The target is a putative hemerythrin-like metal-binding domain-containing protein from Terasakiella.

Target sequence: MIEISWAYKKHSVGNDKLDEQHKMLLNLINQLFVQSSVLVNPEHDKGYGFILDALMKYVDGHLAYEESLLEQIGYADLDNHKIAHQKFLDKVQSLSLESADEGLKKDLVHFLMNWWENHIMTEDMKYKPFVEALSN

Starting nanobody, numbered sequentially: QVQLQESGGGLVQSGGSLRLSCAASRNILILDSIGWYRQAPGNQRELVASISFFGDTNYVDSVKGRFTISRDIAENTVYLQMNSLNPEDTAVYYCKGTLTYKGRRTDYWGKGTQVTVSS

All structures and binding effects here are model predictions, and experiments might show otherwise.

## Mutant 1

The binder changes are L29V and Y101N. In CDR1, L29 rests against target M24 and L28, while in CDR3, Y101 lies on target G49, F50 and D53. The pair is predicted to weaken binding greatly, so the starting design remains the incumbent. No reliable complex emerges, and either change could be responsible.

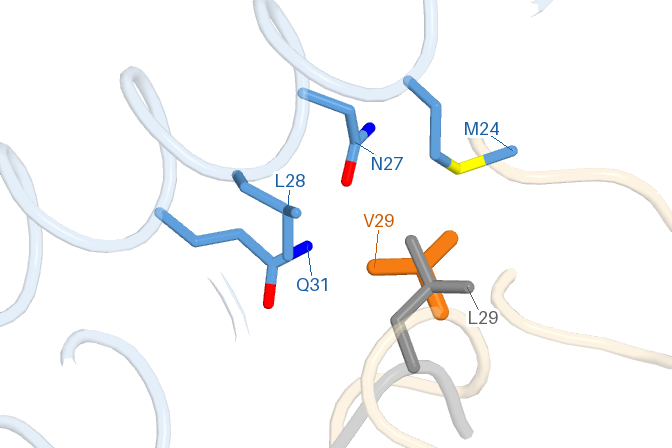
L29V near target M24 and L28, with the old side chain gray, the new one orange and target residues blue. These views use one predicted model apiece and draw its polar contacts as dashes; a bond that most other predictions lack is treated as absent in the text.

## Mutant 2

R26L and N27Q alter CDR1. R26 forms a salt bridge with target D45 and touches target F50, and binder N27 hydrogen-bonds to target N27. The predicted effect is neutral, and the incumbent stays. L26 finds no lasting partner and Q27 only grazes target Q31 and I51, suggesting that the original polar contacts contribute little.

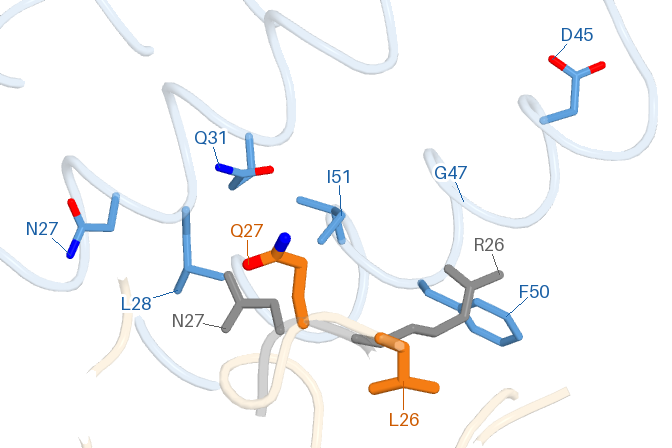
R26L and N27Q near target N27, Q31, D45 and F50.

## Mutant 3

L29G removes the side chain touching target M24 and L28, and Y101H puts a smaller ring where tyrosine meets target G49, F50 and D53. Together they are predicted to be harmful, and neither is kept. The mutant has no dependable placement, so contacts cannot explain the loss.

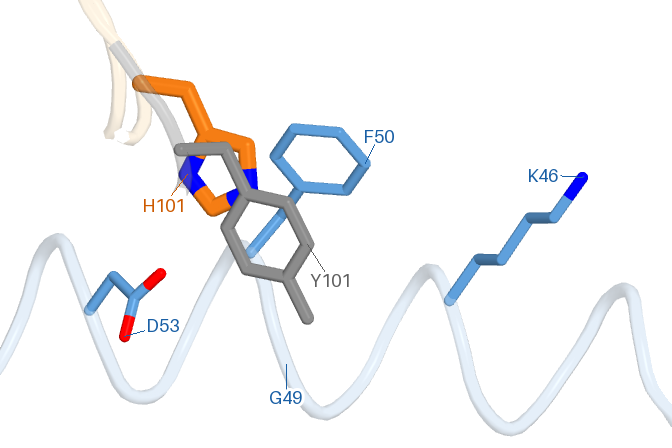
Y101H near target G49, F50 and D53.

## Mutant 4

F53Y and F54L change CDR2. F53 contacts target A54, K57 and Y58, while F54 contacts target Q21, Y58, G61 and H62. This combination is predicted to strengthen binding and becomes the incumbent. Both new residues touch target Y58, L54 also meets target G61, and binder D56 gains a salt bridge with target K17. The loop may seat better despite less packing, though neither change can take sole credit.

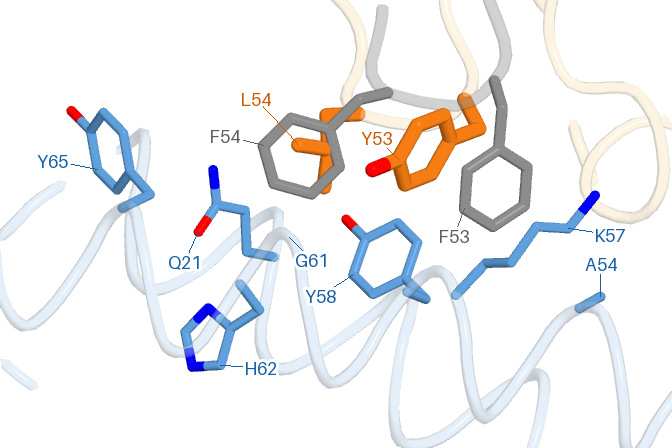
F53Y and F54L near target Q21, K57, Y58 and G61.

## Mutant 5

D56T removes the CDR2 charge paired with target K17, and L99I reshapes a CDR3 side chain lying on target F50. The mutant is predicted to be deleterious and is dropped. I99 still reaches target F50, but T56 merely brushes target K17, making the lost salt bridge the likelier cause.

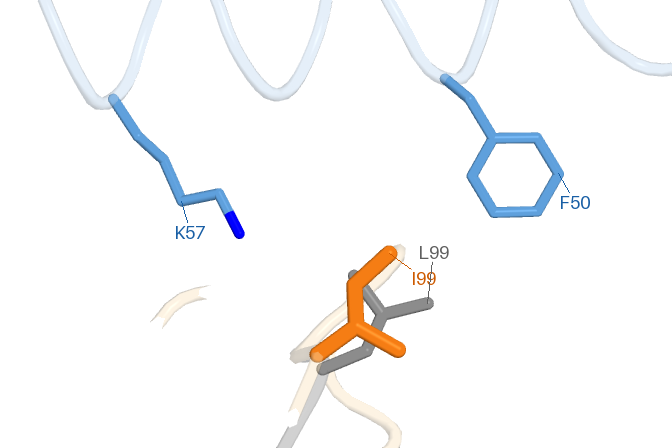
L99I near target F50 and K57.

## Mutant 6

R26K replaces the arginine paired with target D45, and L99S replaces the leucine on target F50. Binding is predicted to weaken, leaving the incumbent in place. Neither new residue holds a contact, although binder L29 now touches target N27. Since mutant 2 tolerated losing R26, the missing hydrophobic cover from L99 is the stronger suspect.

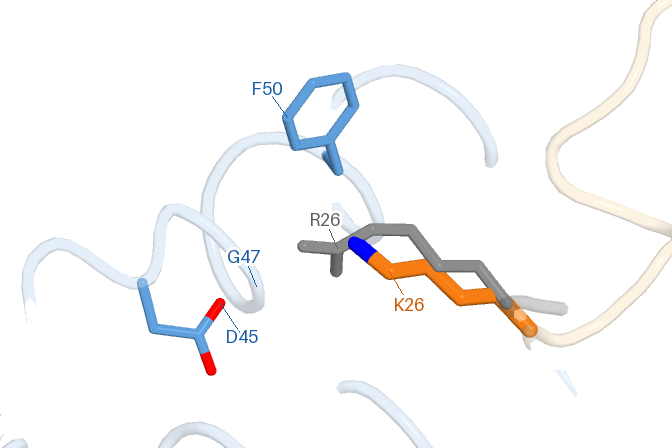
R26K near target D45 and F50.

## Mutant 7

L29V returns, this time with Y101R. The outgoing leucine contacts target M24 and L28, and the tyrosine contacts target G49, F50 and D53. The pair is predicted to be tolerated, without displacing the incumbent. V29 keeps the leucine's partners, and binder L54 gains a backbone hydrogen bond to target Q21. R101 lies on target F50 and forms a salt bridge with target D53, so its long, charged side chain plausibly substitutes for the ring.

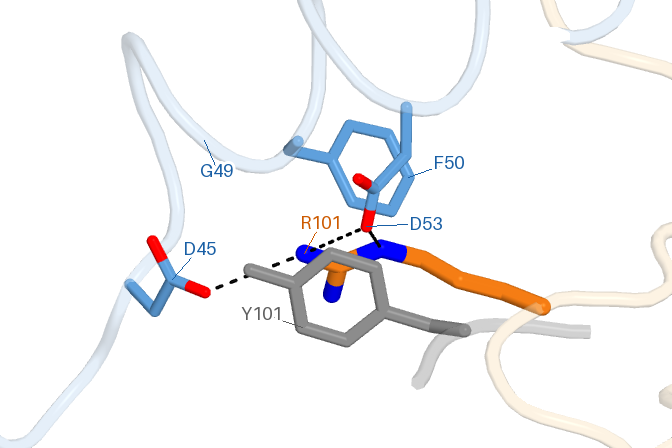
Y101R near target F50 and D53.

## Mutant 8

L29G, now alone, removes the leucine set against target M24 and L28. The change is predicted to be advantageous, giving a new incumbent. G29 scarcely touches the target, and binder Y101 leaves target G49. However, binder L54 gains a backbone hydrogen bond to target Q21 and contact with target H62, while framework I73 reaches target N27. Removing bulk may let the neighboring parts settle. This also casts suspicion on Y101H in mutant 3, though the background differed.

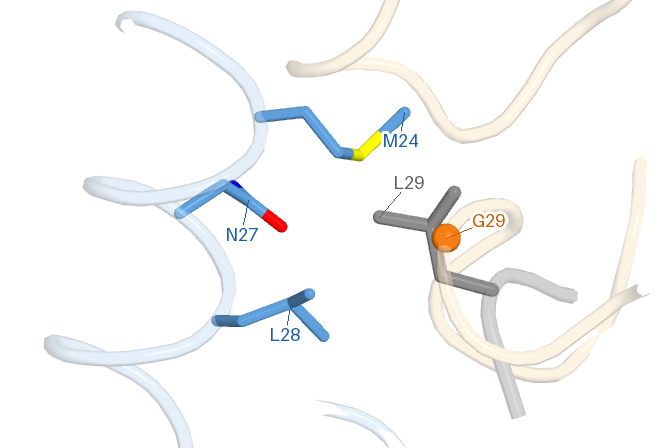
L29G near target M24, N27 and L28.

## Mutant 9

Y101R is tried by itself, replacing the ring on target F50 and D53. It is predicted to be harmless but offers no gain, so tyrosine stays. R101 keeps contact with target F50 and forms salt bridges with target D45 and D53. The cost of pulling these charges away from water may offset their attraction.

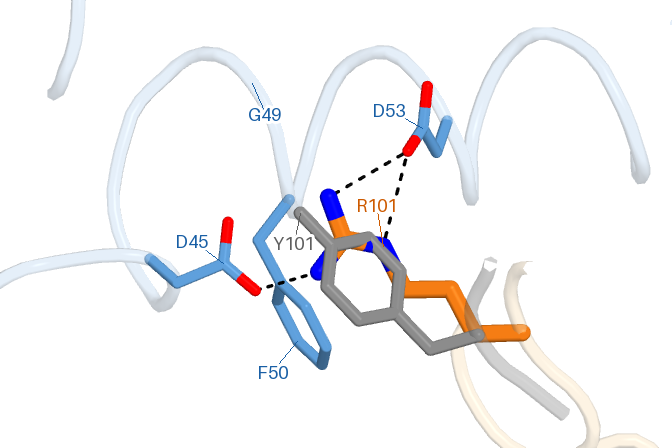
Y101R near target D45, F50 and D53.

## Mutant 10

N27F enlarges a CDR1 residue that only skims target M24, N27, L28 and Q31. Predicted binding is essentially unchanged, and the incumbent holds. F27 sits firmly against those residues, binder I73 reaches target K23, and binder Y101 regains target G49. Binder I30 loses target F50, however, so the ring may simply trade one contact for another.

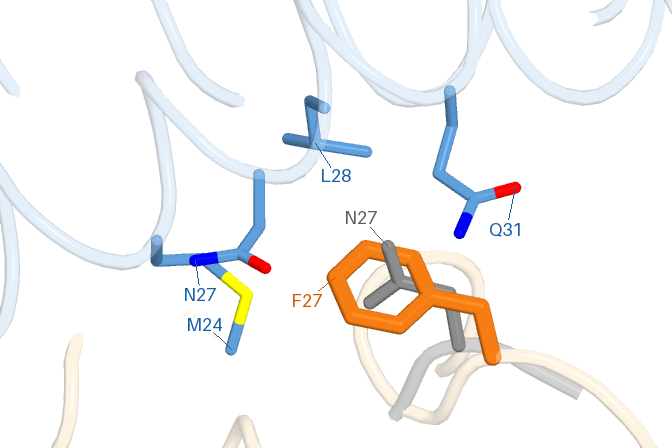
N27F near target M24, N27, L28 and Q31.

## Mutant 11

G55D adds an acid to CDR2 where glycine lightly touches target K17 and E20, and Y101W enlarges the ring on target F50 and D53. The pair is predicted to be severely damaging and is discarded. No credible binding arrangement results. Repulsion from target E20, lost glycine flexibility or crowding by tryptophan are all possible, but unresolved.

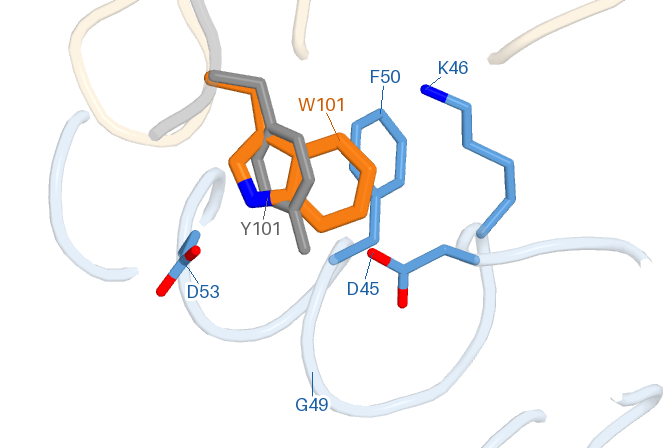
Y101W near target F50 and D53, with the mutant laid onto the earlier design's pose.

## Mutant 12

L54F restores phenylalanine where leucine contacts target Y58, G61 and H62 and hydrogen-bonds through its backbone to target Q21. T100S trims a CDR3 residue whose backbone bonds to target K57. The changes are predicted to be harmful and are not retained.

S100 keeps its bond. F54 spreads onto target Y65 but lacks the hydrogen bond to target Q21, and binder D56 loses its salt bridge with target K17, among other shifts. As that bridge first appeared alongside leucine, the larger ring may displace CDR2.

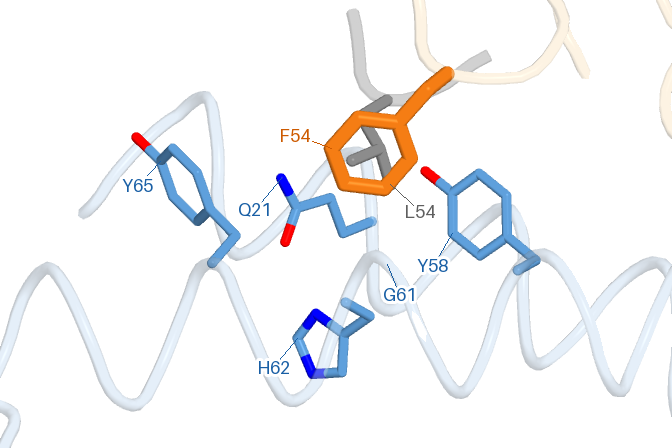
L54F near target Q21, Y58, G61, H62 and Y65.

## Mutant 13

L54A shortens the same leucine, which sits among target Q21, Y58, G61 and H62. On its own, this is predicted to weaken binding sharply, and L54 stays. The model cannot place the mutant with confidence. Alanine probably leaves too little hydrophobic surface to anchor the loop.

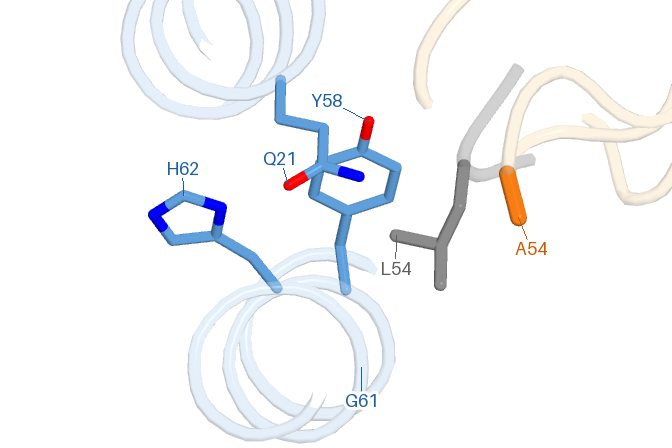
L54A near target Q21, Y58, G61 and H62.

## Mutant 14

I30V trims a CDR1 side chain on target F50 and A54, and T100D adds a charge where the backbone bonds to target K57. The combination is predicted to be beneficial and takes over as the incumbent. Both positions keep their contacts, binder Y101 gains a hydrogen bond to target D53, and binder L54 loses target H62. Aspartate may suit the nearby positive charge of target K57, but no salt bridge appears, and the two contributions are not separated.

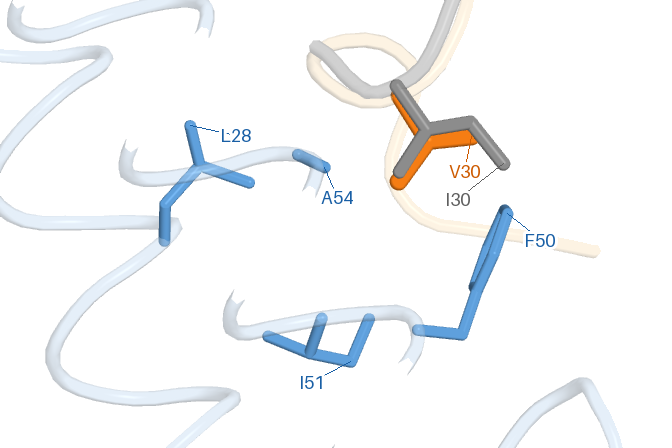
I30V near target F50 and A54.

## Mutant 15

L54P replaces the leucine that meets target Y58 and G61 and bonds to target Q21, while L99W enlarges the residue on target F50. A large loss of binding is predicted, so the incumbent stands. There is no trustworthy complex to inspect. Proline constrains the backbone and has no amide hydrogen to donate, and tryptophan may be too bulky, so either could be at fault.

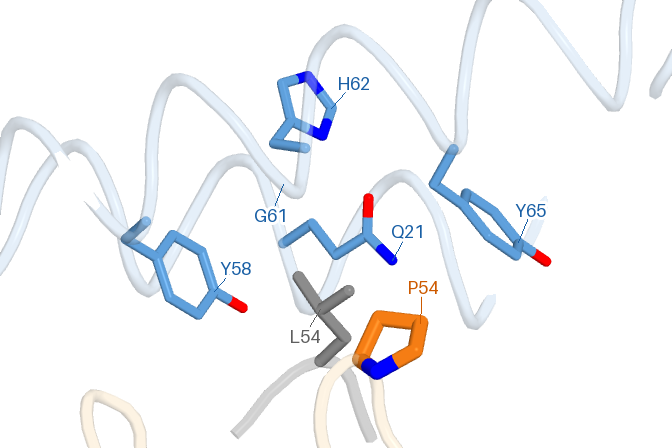
L54P near target Q21, Y58 and G61.

## Mutant 16

Y53W enlarges the ring on target Y58, and L99D puts an acid in place of the leucine on target F50. This mutant is predicted to be highly deleterious and is set aside. W53 contacts target K57, Y58 and G61, and binder N27 gains contacts too. Yet D99 hardly reaches target F50, and binder D100 loses its bond to target K57. A charge beside the aromatic ring probably unsettles CDR3, although tryptophan may contribute.

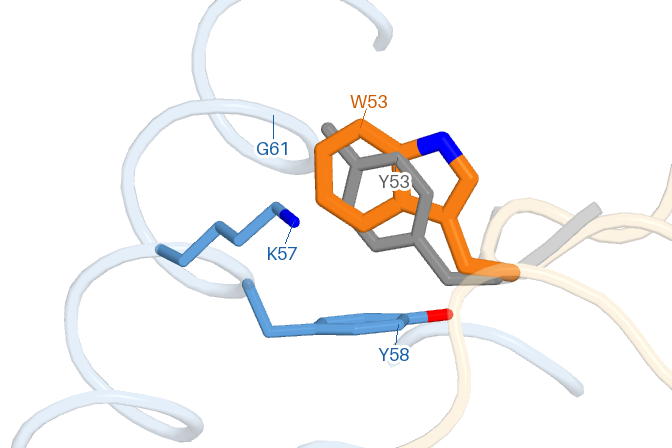
Y53W near target K57, Y58 and G61.

## Mutant 17

G29L restores the starting leucine where glycine just brushes target M24 and L28. The reversal is predicted to be very damaging, so glycine is retained. L29 presses on target M24, N27 and L28, and binder N27, D32 and Y53 gain contacts. Meanwhile, binder I73 loses target E20 and N27, and binder D100 loses its bond to target K57. As mutant 8 suggested, leucine seems to gain local contact at the expense of the overall fit.

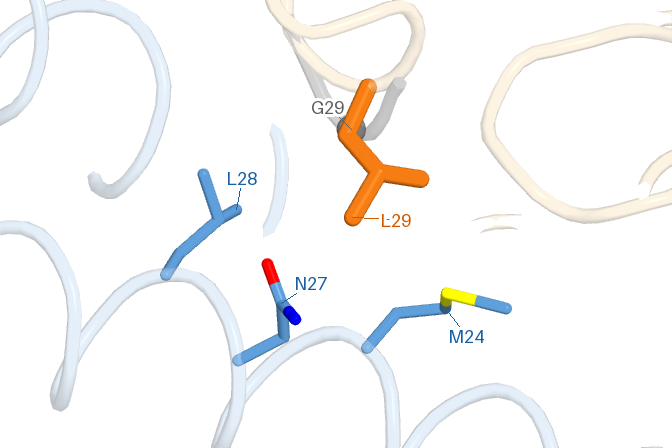
G29L near target M24, N27 and L28.

## Mutant 18

R26M replaces an arginine that now touches target F50 and hydrogen-bonds to the backbone of target K46. V30I restores isoleucine against target F50 and A54. The pair is predicted to be neutral and is not adopted. M26 keeps only target F50, I30 additionally reaches target L28, and binder Y53 gains target K57. Unless the changes cancel, this hints that T100D mattered more than I30V in mutant 14.

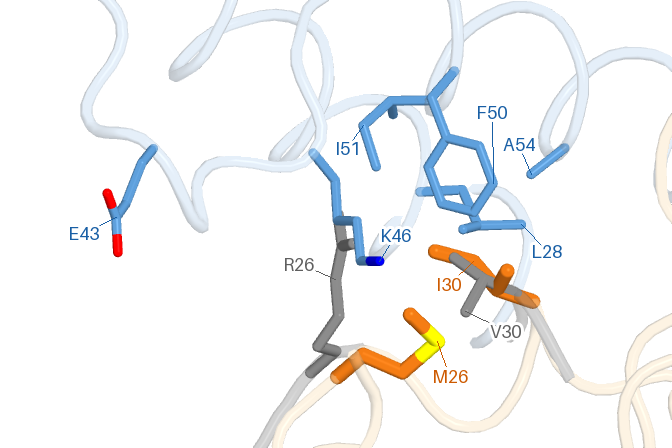
R26M and V30I near target L28, K46, F50 and A54.

## The final design

The best design is mutant 14, carrying L29G, I30V, F53Y, F54L and T100D. It is predicted to bind far more strongly than the starting nanobody, with a confidently modelled interface.

Final sequence: QVQLQESGGGLVQSGGSLRLSCAASRNIGVLDSIGWYRQAPGNQRELVASISYLGDTNYVDSVKGRFTISRDIAENTVYLQMNSLNPEDTAVYYCKGTLDYKGRRTDYWGKGTQVTVSS

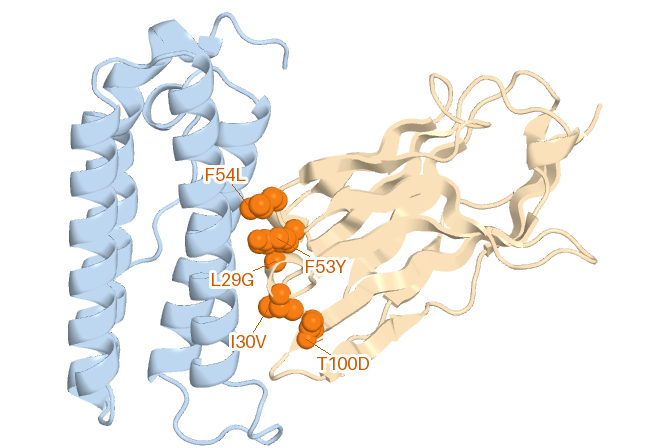
The final complex, with the target pale blue, the binder pale orange and side chains that differ from the start as orange spheres.

## What this target wants

The predictions favor hydrophobic contact around two target aromatics. Target F50 is covered by binder V30, L99 and Y101. Position 30 accepts valine or isoleucine, and position 101 accepts tyrosine or arginine, both of which also engage target D53. Target Y58 is met by binder Y53 and L54, with leucine the best supported size at 54.

Polar contacts surround these patches. Binder D56 pairs with target K17, framework R71 with target E20, and binder D32 with target K57, while the backbones of binder L54 and D100 bond to target Q21 and K57. R71, D32 and I73, which lies against target M24, were never varied. Binder positions 26 and 27 appear permissive.

The clearest things to avoid are leucine at binder position 29, where glycine is favored, and alanine at 54. Evidence from paired changes also argues against polar residues at 99, losing the acid at 56, adding one at 55, proline at 54, and asparagine, histidine or tryptophan at 101. Overall, the predictions favor side chains that let the loops seat together over those that simply touch more of the target.